# Editing a minibinder against a Lactobacillales glycosyltransferase

Target, a glycosyltransferase from Lactobacillales (possibly one domain of it): DKTYKMDLHKKIKKVAYIGPDESYKGFFEFLKLKEIFDESEFFEFHTYGYQPKRVISGVSQHGKYNLNNIEDVYENIDILIVPSLWKETYGLVTIEALSYHKYVFVSENVGSKDLFNDYFIFKDVVELKRKMN

Starting minibinder: MTMLEEIFKMLKLLRGYGDDFPEFVRIFQRIFKVYMNYGEDSKEYKNALKELKKLKKELKKEIKKLN

A model of the two together, with the target as the first chain:
């Protein structure tokens, strides 16, 4: 089994973004997703990969990581969102998350999207919210 | 050595050098697709493991030339 199997007894799912706080990687789309879920009892929103500049309500910002603690990053997440707005040649984070047996949803712009059936590919965060329910 | 161990070794190299060697990333993604879609007893899986080990060795050589 090469995918994460959801623990039916786990009440809170940790949803994560890994990358810079930049528009082209879909950082703000991730924040929109959090807003659409607004006060969900089932999802926590987490970010990794950039230096936090301000508090963002409802989002746990963990800062930068390196190769020595990358395993800890994946150990603490359940679902990775790769919400890139621009065409990306390299989707290494998707391969990495899958290798740690995590659920991954990718935008239609991610170069590694052909690793996924259509259920895990989204065009916008409204569609993604529907798929996550 | 398992496919997953080789995948993690390759990920480590590509995180440092992937932008310098986009063709290696593309080949790795294709190999990973085989890993995801075929069982370990298949010809496809066994060939992909051989290819991954070769790709890793080739990437290490290219990194040395760069440095």
């Amino acid at each position: 089994d090469k995918t994460y199997k959801m623990d039916l007894h786990k009440k809170i799912k940790k949803v994560a973004y890994i990358g810079p706080d930049e528009s082209y990687k879909g950082f703000f789309e991730f924040l929109k997703l959090k807003e659409i879920f607004d006060e969900s009892e089932f999802f926590e929103f987490h970010t990794y990969g950039y230096q936090p500049k301000r508090v963002i309500s409802g989002v746990s910002q963990h800062g930068k990581y390196n190769l020595n603690n990358i395993e800890d990053v994946y150990e603490n997440i359940d679902i990775l969102i790769v919400p890139s707005l621009w065409k990306e040649t390299y989707g290494l984070v998707t391969i990495e998350a899958l290798s740690y047996h995590k659920y991954v949803f990718v935008s239609e712009n991610v170069g590694s999207k052909d690793l996924f059936n259509d259920y895990f590919i989204f065009k916008d965060v409204v569609e993604l919210k529907r798929k996550m329910n | 050595m398992t496919m997953l161990e080789e995948i993690f070794k390759m990920l480590k190299l590509l995180r440092g050098y992937g932008d310098d060697f986009p063709e290696f990333v593309r080949i790795f993604q294709r190999i990973f697709k085989v890993y995801m879609n075929y069982g370990e007893d298949s010809k496809e899986y066994k060939n992909a493991l051989k290819e991954l080990k070769k790709l890793k060795k080739e990437l290490k050589k290219e990194i040395k030339k760069l440095n």

All structures and binding changes described here are computational predictions, not measurements.

## Trial 1: L4E, R26L and Q29Y

Problem: What do L4E, R26L and Q29Y do together to the starting design?

Solution: Predicted affinity increases, and this design becomes the parent, the basis for further edits. Binder Leu4 lay against target Ser99, whereas Glu4 hydrogen-bonds to target His101. Leu26 meets target Tyr90, where Arg26 had no lasting contact. Tyr29 keeps Gln29's contact with target Ile95 and adds Tyr90, Ser112, Leu115 and a hydrogen bond to the Gly91 backbone. All three edits make new contacts, so none can be credited alone.

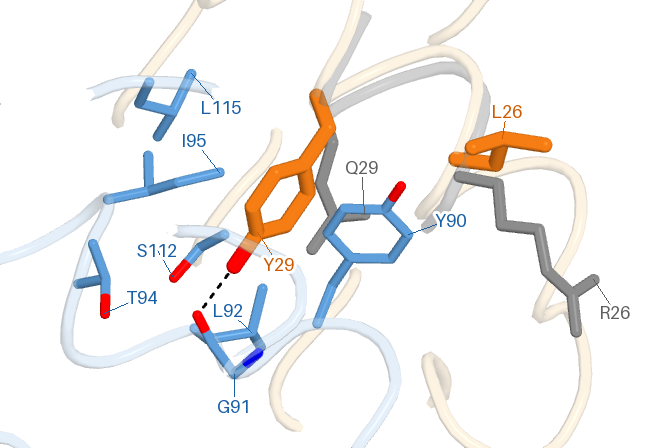
Q29Y and R26L are shown with old side chains in gray, new ones in orange, and target residues including Tyr90, Ile95 and Leu115 in blue. These views use one predicted model apiece and draw its polar contacts as dashes; the discussion ignores those that don't recur across predictions.

## Trial 2: F32V

Problem: How does F32V, in the binder's second helix, change predicted binding?

Solution: The edit is predicted to be severely damaging. Binder Phe32 rests on a hydrophobic patch formed by target Ile95, Leu98 and Leu115. With valine, the binder cannot be placed reliably, probably because the short side chain cannot span this patch.

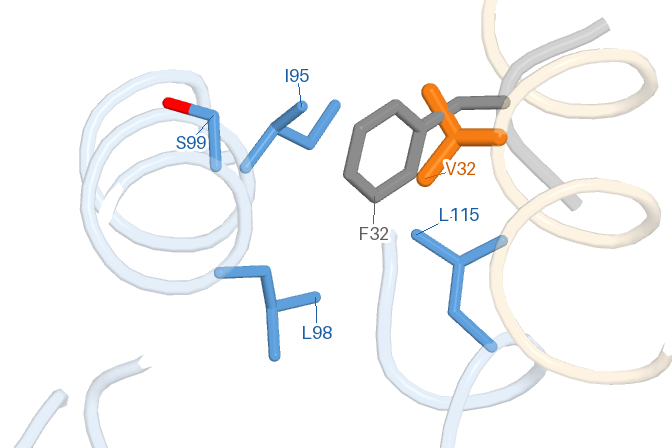
F32V is shown with target Ile95, Leu98, Ser99 and Leu115.

## Trial 3: F8H

Problem: What follows from F8H, in the binder's first helix?

Solution: The predicted effect is positive, and the edit is kept. Binder Phe8 simply leaned on target Ser99 and Tyr100. His8 stays against Tyr100 and hydrogen-bonds to both the side chain and backbone of Ser99, suggesting that a small polar ring suits this spot. Nearby, binder Lys12 gains a salt bridge to target Glu71, while binder Arg15 leaves target Ile70.

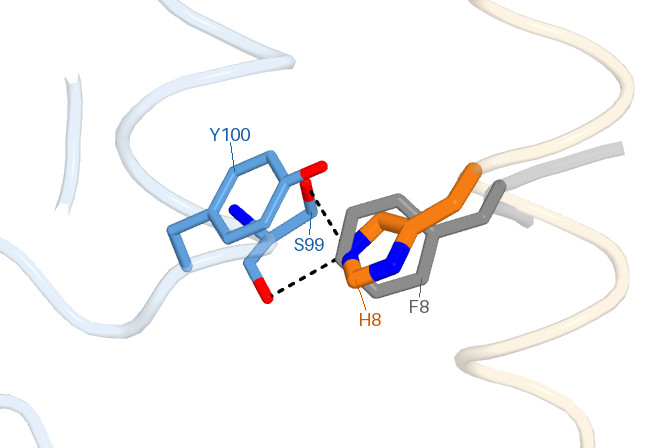
F8H appears beside target Ser99 and Tyr100.

## Trial 4: H8Y

Problem: How does H8Y compare with the parent?

Solution: It is expected to be a much weaker binder. No dependable binding arrangement emerges once binder His8 and its hydrogen bonds to target Ser99 are gone. Tyrosine can also hydrogen-bond, but its hydroxyl sits much farther out and may not fit here.

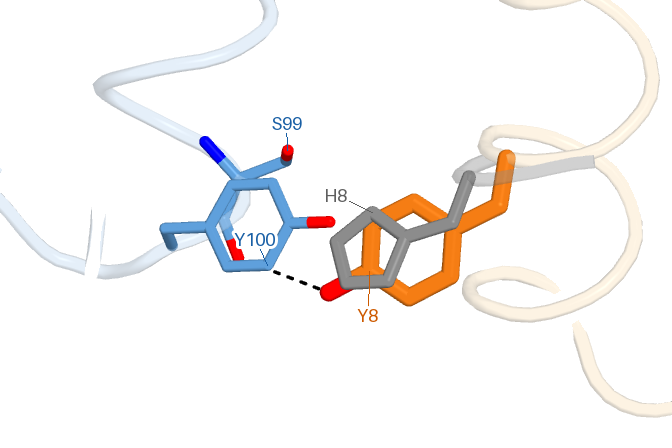
H8Y is drawn with target Ser99 and Tyr100.

## Trial 5: L49F

Problem: What is the effect of L49F, in the binder's third helix?

Solution: The edit is predicted to be advantageous and joins the parent. Neither Leu49 nor Phe49 holds a contact with the target, although binder Arg15 now reaches target Leu92. The larger side chain might adjust how the binder's helices sit together, but the contacts do not directly explain the gain.

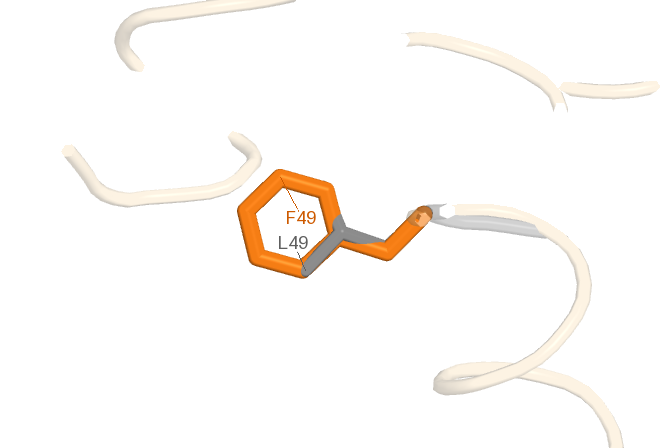
L49F is shown with no target residue near enough to draw.

## Trial 6: L11Q

Problem: What happens with L11Q, in the first helix?

Solution: Predicted affinity decreases sharply. Binder Leu11 lies against target Glu96, and the glutamine variant yields no trustworthy model of the complex. Despite that charged neighbour, target Leu92 and Ile95 are also close, so a polar amide may be costly to bury here.

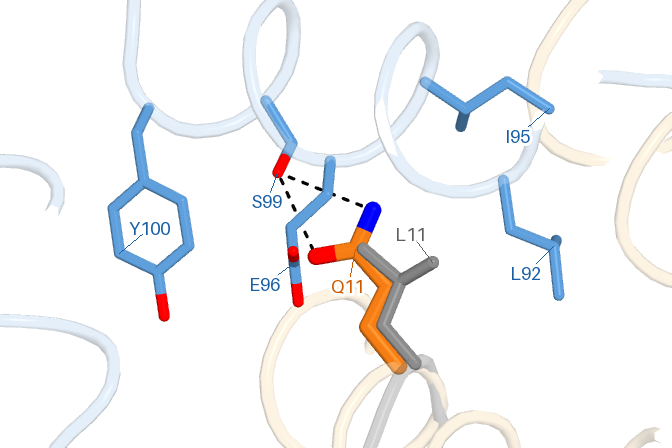
L11Q appears among target Leu92, Ile95, Glu96, Ser99 and Tyr100.

## Trial 7: G16K

Problem: Does G16K, farther along the first helix, alter predicted binding?

Solution: Yes, the predicted effect is negative. Binder Gly16 only grazes target Leu67, and Lys16 finds no stable partner. Its neighbour Arg15 also loses contact with target Leu92, so the long, charged side chain may disturb that arginine while adding nothing itself.

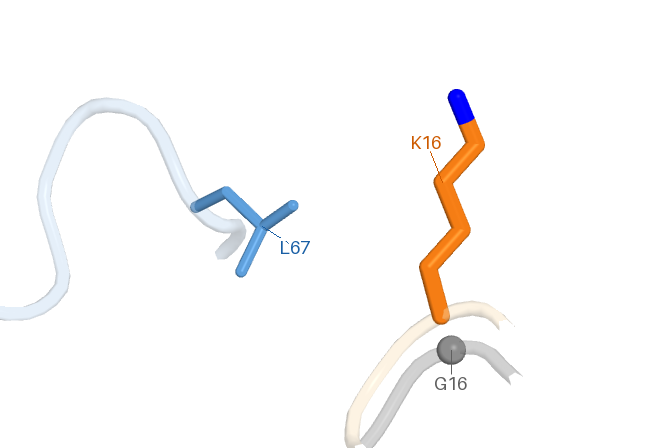
G16K is shown near target Leu67.

## Trial 8: F32L

Problem: How does the design fare with F32L?

Solution: A far weaker binder is expected. Leucine is larger than valine, yet the binder again has no reliable placement. Hydrophobicity alone seems insufficient: target Ile95, Leu98 and Leu115 may need the reach and broad face of an aromatic ring.

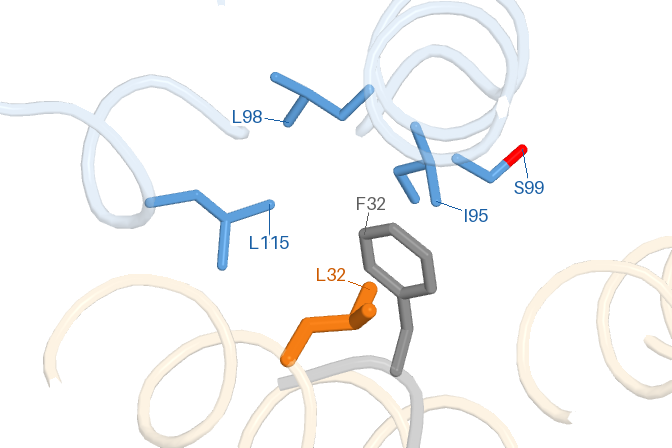
F32L is drawn with target Ile95, Leu98, Ser99 and Leu115.

## Trial 9: Y29E

Problem: What does Y29E do in the second helix?

Solution: It is predicted to be tolerated, with essentially no change, so the parent stays. In the parent, Tyr29 touches target Tyr90, Ile95, Ser112 and Leu115 and hydrogen-bonds to Asp114. Glu29 retains only Tyr90 and Ile95. Binder Leu14 and Phe28 both settle against target Leu92, which may offset the loss, though binder Arg15 leaves it.

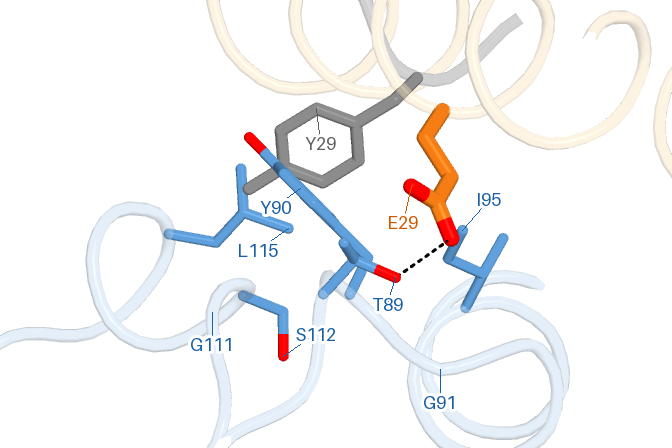
Y29E appears with target residues including Tyr90, Ile95, Ser112 and Leu115.

## Trial 10: I7V, H8K and Y29K

Problem: What is the combined effect of I7V, H8K and Y29K?

Solution: The predicted effect is strongly negative. Binder Val7 loses Ile7's faint contact with target Ser99. Lys8 still meets target Tyr100 but lacks histidine's hydrogen bonds to Ser99, and Lys29 keeps only Ile95 among tyrosine's target partners. The lost Ser99 bonds are a plausible cause, but this trial cannot separate the edits.

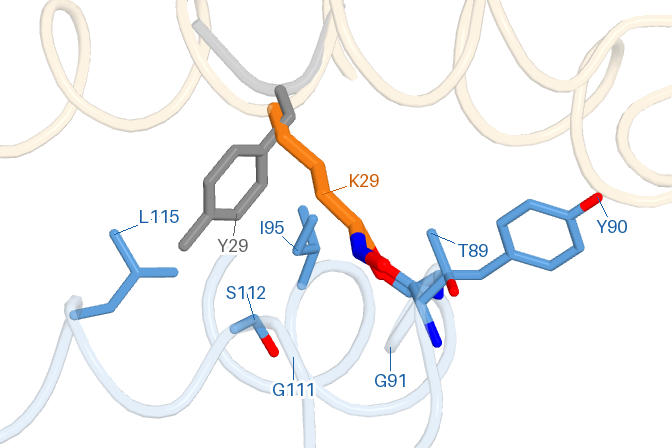
Y29K is shown with target residues including Tyr90, Ile95, Gly111 and Ser112.

## Trial 11: L11I, K12R and Y35L

Problem: How does the parent respond to L11I, K12R and Y35L?

Solution: Together they are predicted to be highly damaging. Binder Ile11 adds target Ile95 to the existing Glu96 contact. Arg12 trades lysine's salt bridge with target Glu71 for packing and a backbone hydrogen bond at Leu67, while Leu35 gives up tyrosine's contact with target Lys2. Binder His8 also loses its bond to the target Ser99 backbone. The losses apparently outweigh the gains, with no single edit clearly responsible.

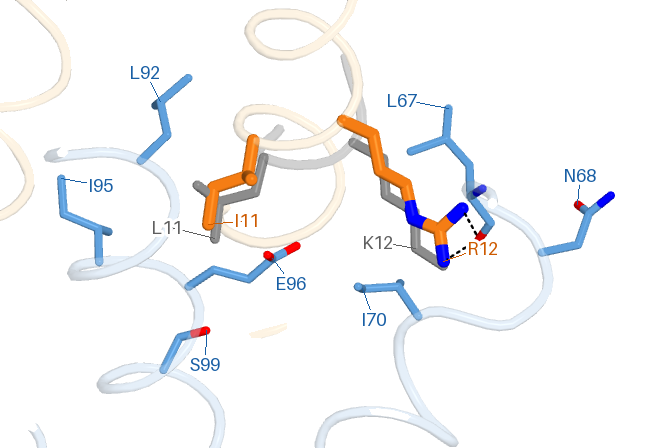
L11I and K12R are drawn with target residues including Leu67, Ile95 and Glu96.

## Trial 12: K12R, Y29L and K33S

Problem: What results from combining K12R, Y29L and K33S?

Solution: Predicted affinity decreases greatly. This time binder Arg12 preserves the salt bridge with target Glu71. Leu29 holds only target Tyr90 and Ile95, and Ser33 loses lysine's salt bridge to target Asp114 and scarcely reaches Leu115. A looser hold on those last two residues may explain the result, though no edit is isolated.

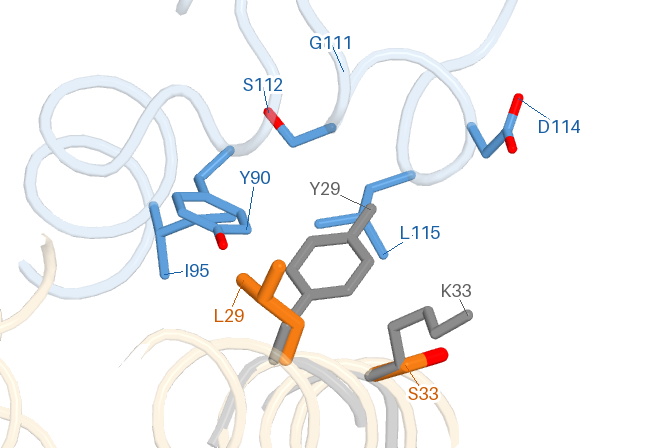
Y29L and K33S appear with target residues including Tyr90, Ile95, Asp114 and Leu115.

## Trial 13: L14R

Problem: What does L14R do in the first helix?

Solution: It is predicted to be very damaging. Binder Leu14 brushes target Leu92, and Arg14 only skims Tyr90 and Leu92. Among shifts elsewhere, binder Phe28 loses target Ile95. A charge may be unwelcome beside this hydrophobic surface, but such light contacts do not explain the size of the drop.

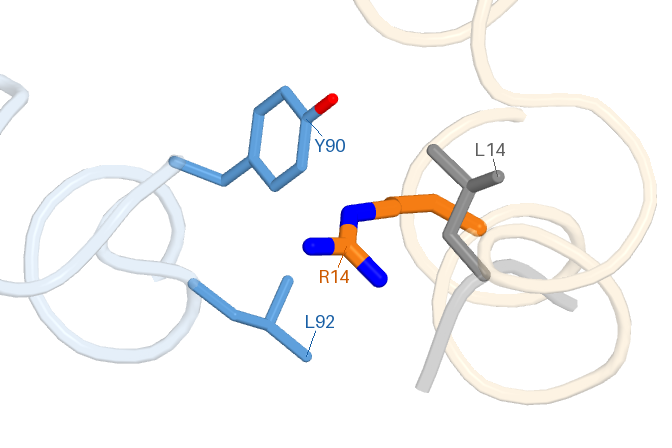
L14R is shown beside target Tyr90 and Leu92.

## Trial 14: Y29K

Problem: How does Y29K fare on its own?

Solution: The variant is expected to be a stronger binder and becomes the parent. Lys29 keeps tyrosine's contacts with target Ile95 and Ser112, gives up Asp114 and Leu115, and hydrogen-bonds to the backbones of Tyr90 and Gly111. Its flexible chain probably lets the amino group reach these carbonyls. Binder Pro22 replaces Leu26 against target Tyr90. The loss in trial 10 thus seems to depend on the accompanying edits.

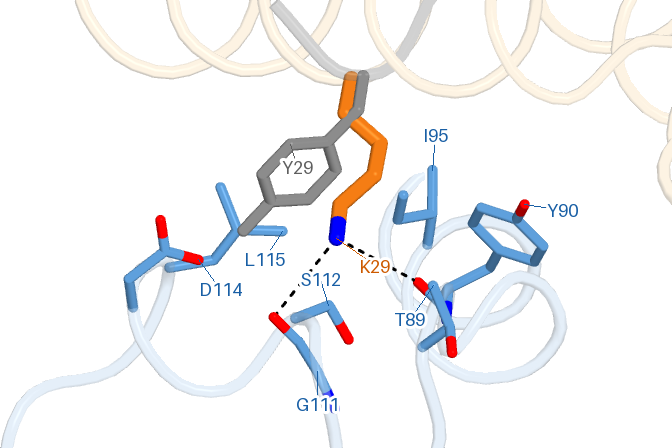
Y29K is drawn with target residues including Tyr90, Ile95, Gly111 and Ser112.

## Trial 15: K33Y

Problem: What changes with K33Y, in the second helix?

Solution: Predicted affinity decreases steeply. Binder Tyr33 still lies against target Leu115 but cannot form lysine's salt bridge with Asp114. That charge pair, also lost in trial 12, therefore appears important.

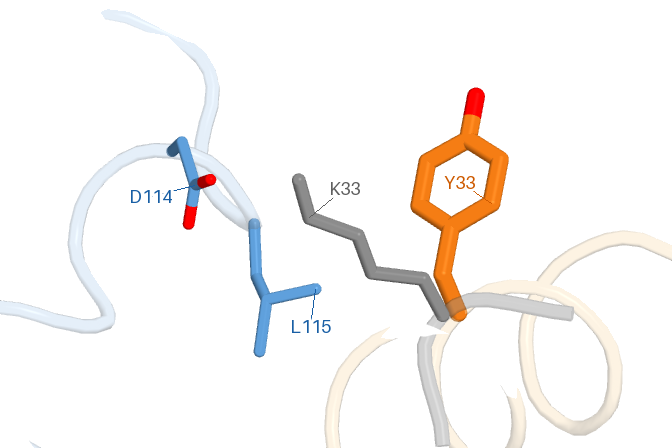
K33Y appears beside target Asp114 and Leu115.

## Trial 16: H8T

Problem: What is predicted for H8T?

Solution: The predicted effect is heavily negative, and the binder's position becomes uncertain. Threonine is polar, but probably too short to bond with target Ser99 and rest on Tyr100 as binder His8 does.

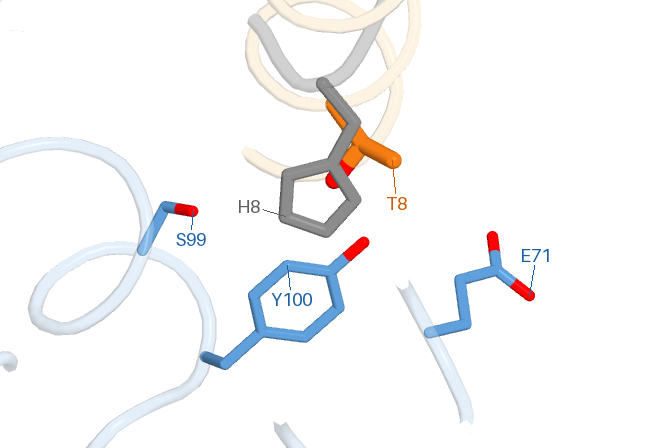
H8T is shown with target Glu71, Ser99 and Tyr100.

## Trial 17: F32Y

Problem: How does F32Y compare with the parent?

Solution: It is expected to be a weaker binder, though the loss is smaller than with valine or leucine. Binder Tyr32 keeps target Ile95, Ser99 and Leu115 and adds a hydrogen bond to the Ser99 backbone, but loses Leu98. The ring seems to preserve most of the fit, while the new bond apparently fails to repay the lost hydrophobic contact.

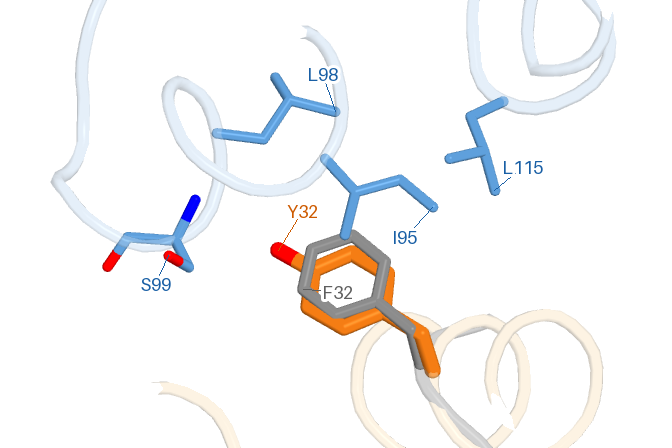
F32Y is drawn with target Ile95, Leu98, Ser99 and Leu115.

## The design with L4E, F8H, R26L, Q29K and L49F

The best design comes from trial 14. It has a confidently modelled interface and is predicted to bind far more strongly than the starting design.

Final sequence: MTMEEEIHKMLKLLRGYGDDFPEFVLIFKRIFKVYMNYGEDSKEYKNAFKELKKLKKELKKEIKKLN

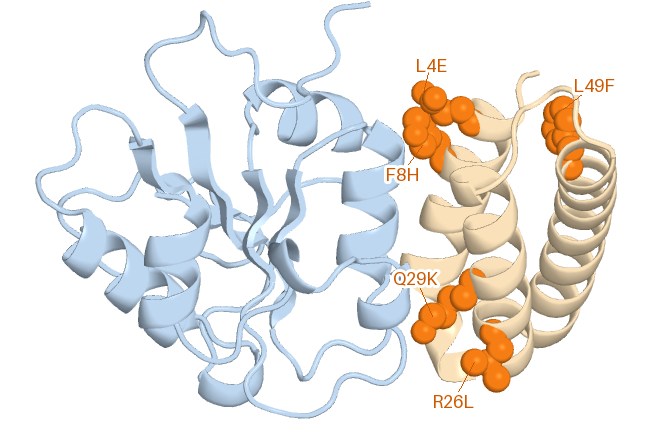
The whole final complex shows the target in pale blue and the binder in pale orange, with side chains that differ from the start as orange spheres.

## What does this target want from a binder?

On the binder's first helix, the predictions favor polar partners around a nonpolar Leu11: Glu4 for target His101, His8 for target Ser99 and Tyr100, Lys12 for target Glu71, and Arg15 for target Glu96 and Tyr65.

On the second helix, they favor Phe32 over target Ile95, Leu98 and Leu115, flanked by Lys29 bonding to the target backbone and Lys33 pairing with target Asp114. Binder Pro22, Val25 and Phe28 cover target Tyr90, Leu92 and Ile95. Position 29 also accepts tyrosine or glutamate, though lysine is preferred. Away from the interface, binder Phe49 is favored for unclear reasons.

The predictions argue against replacing binder His8 with tyrosine or threonine, shrinking Phe32 or adding a hydroxyl to it, removing Lys33's charge, and placing glutamine at position 11, arginine at 14 or lysine at 16.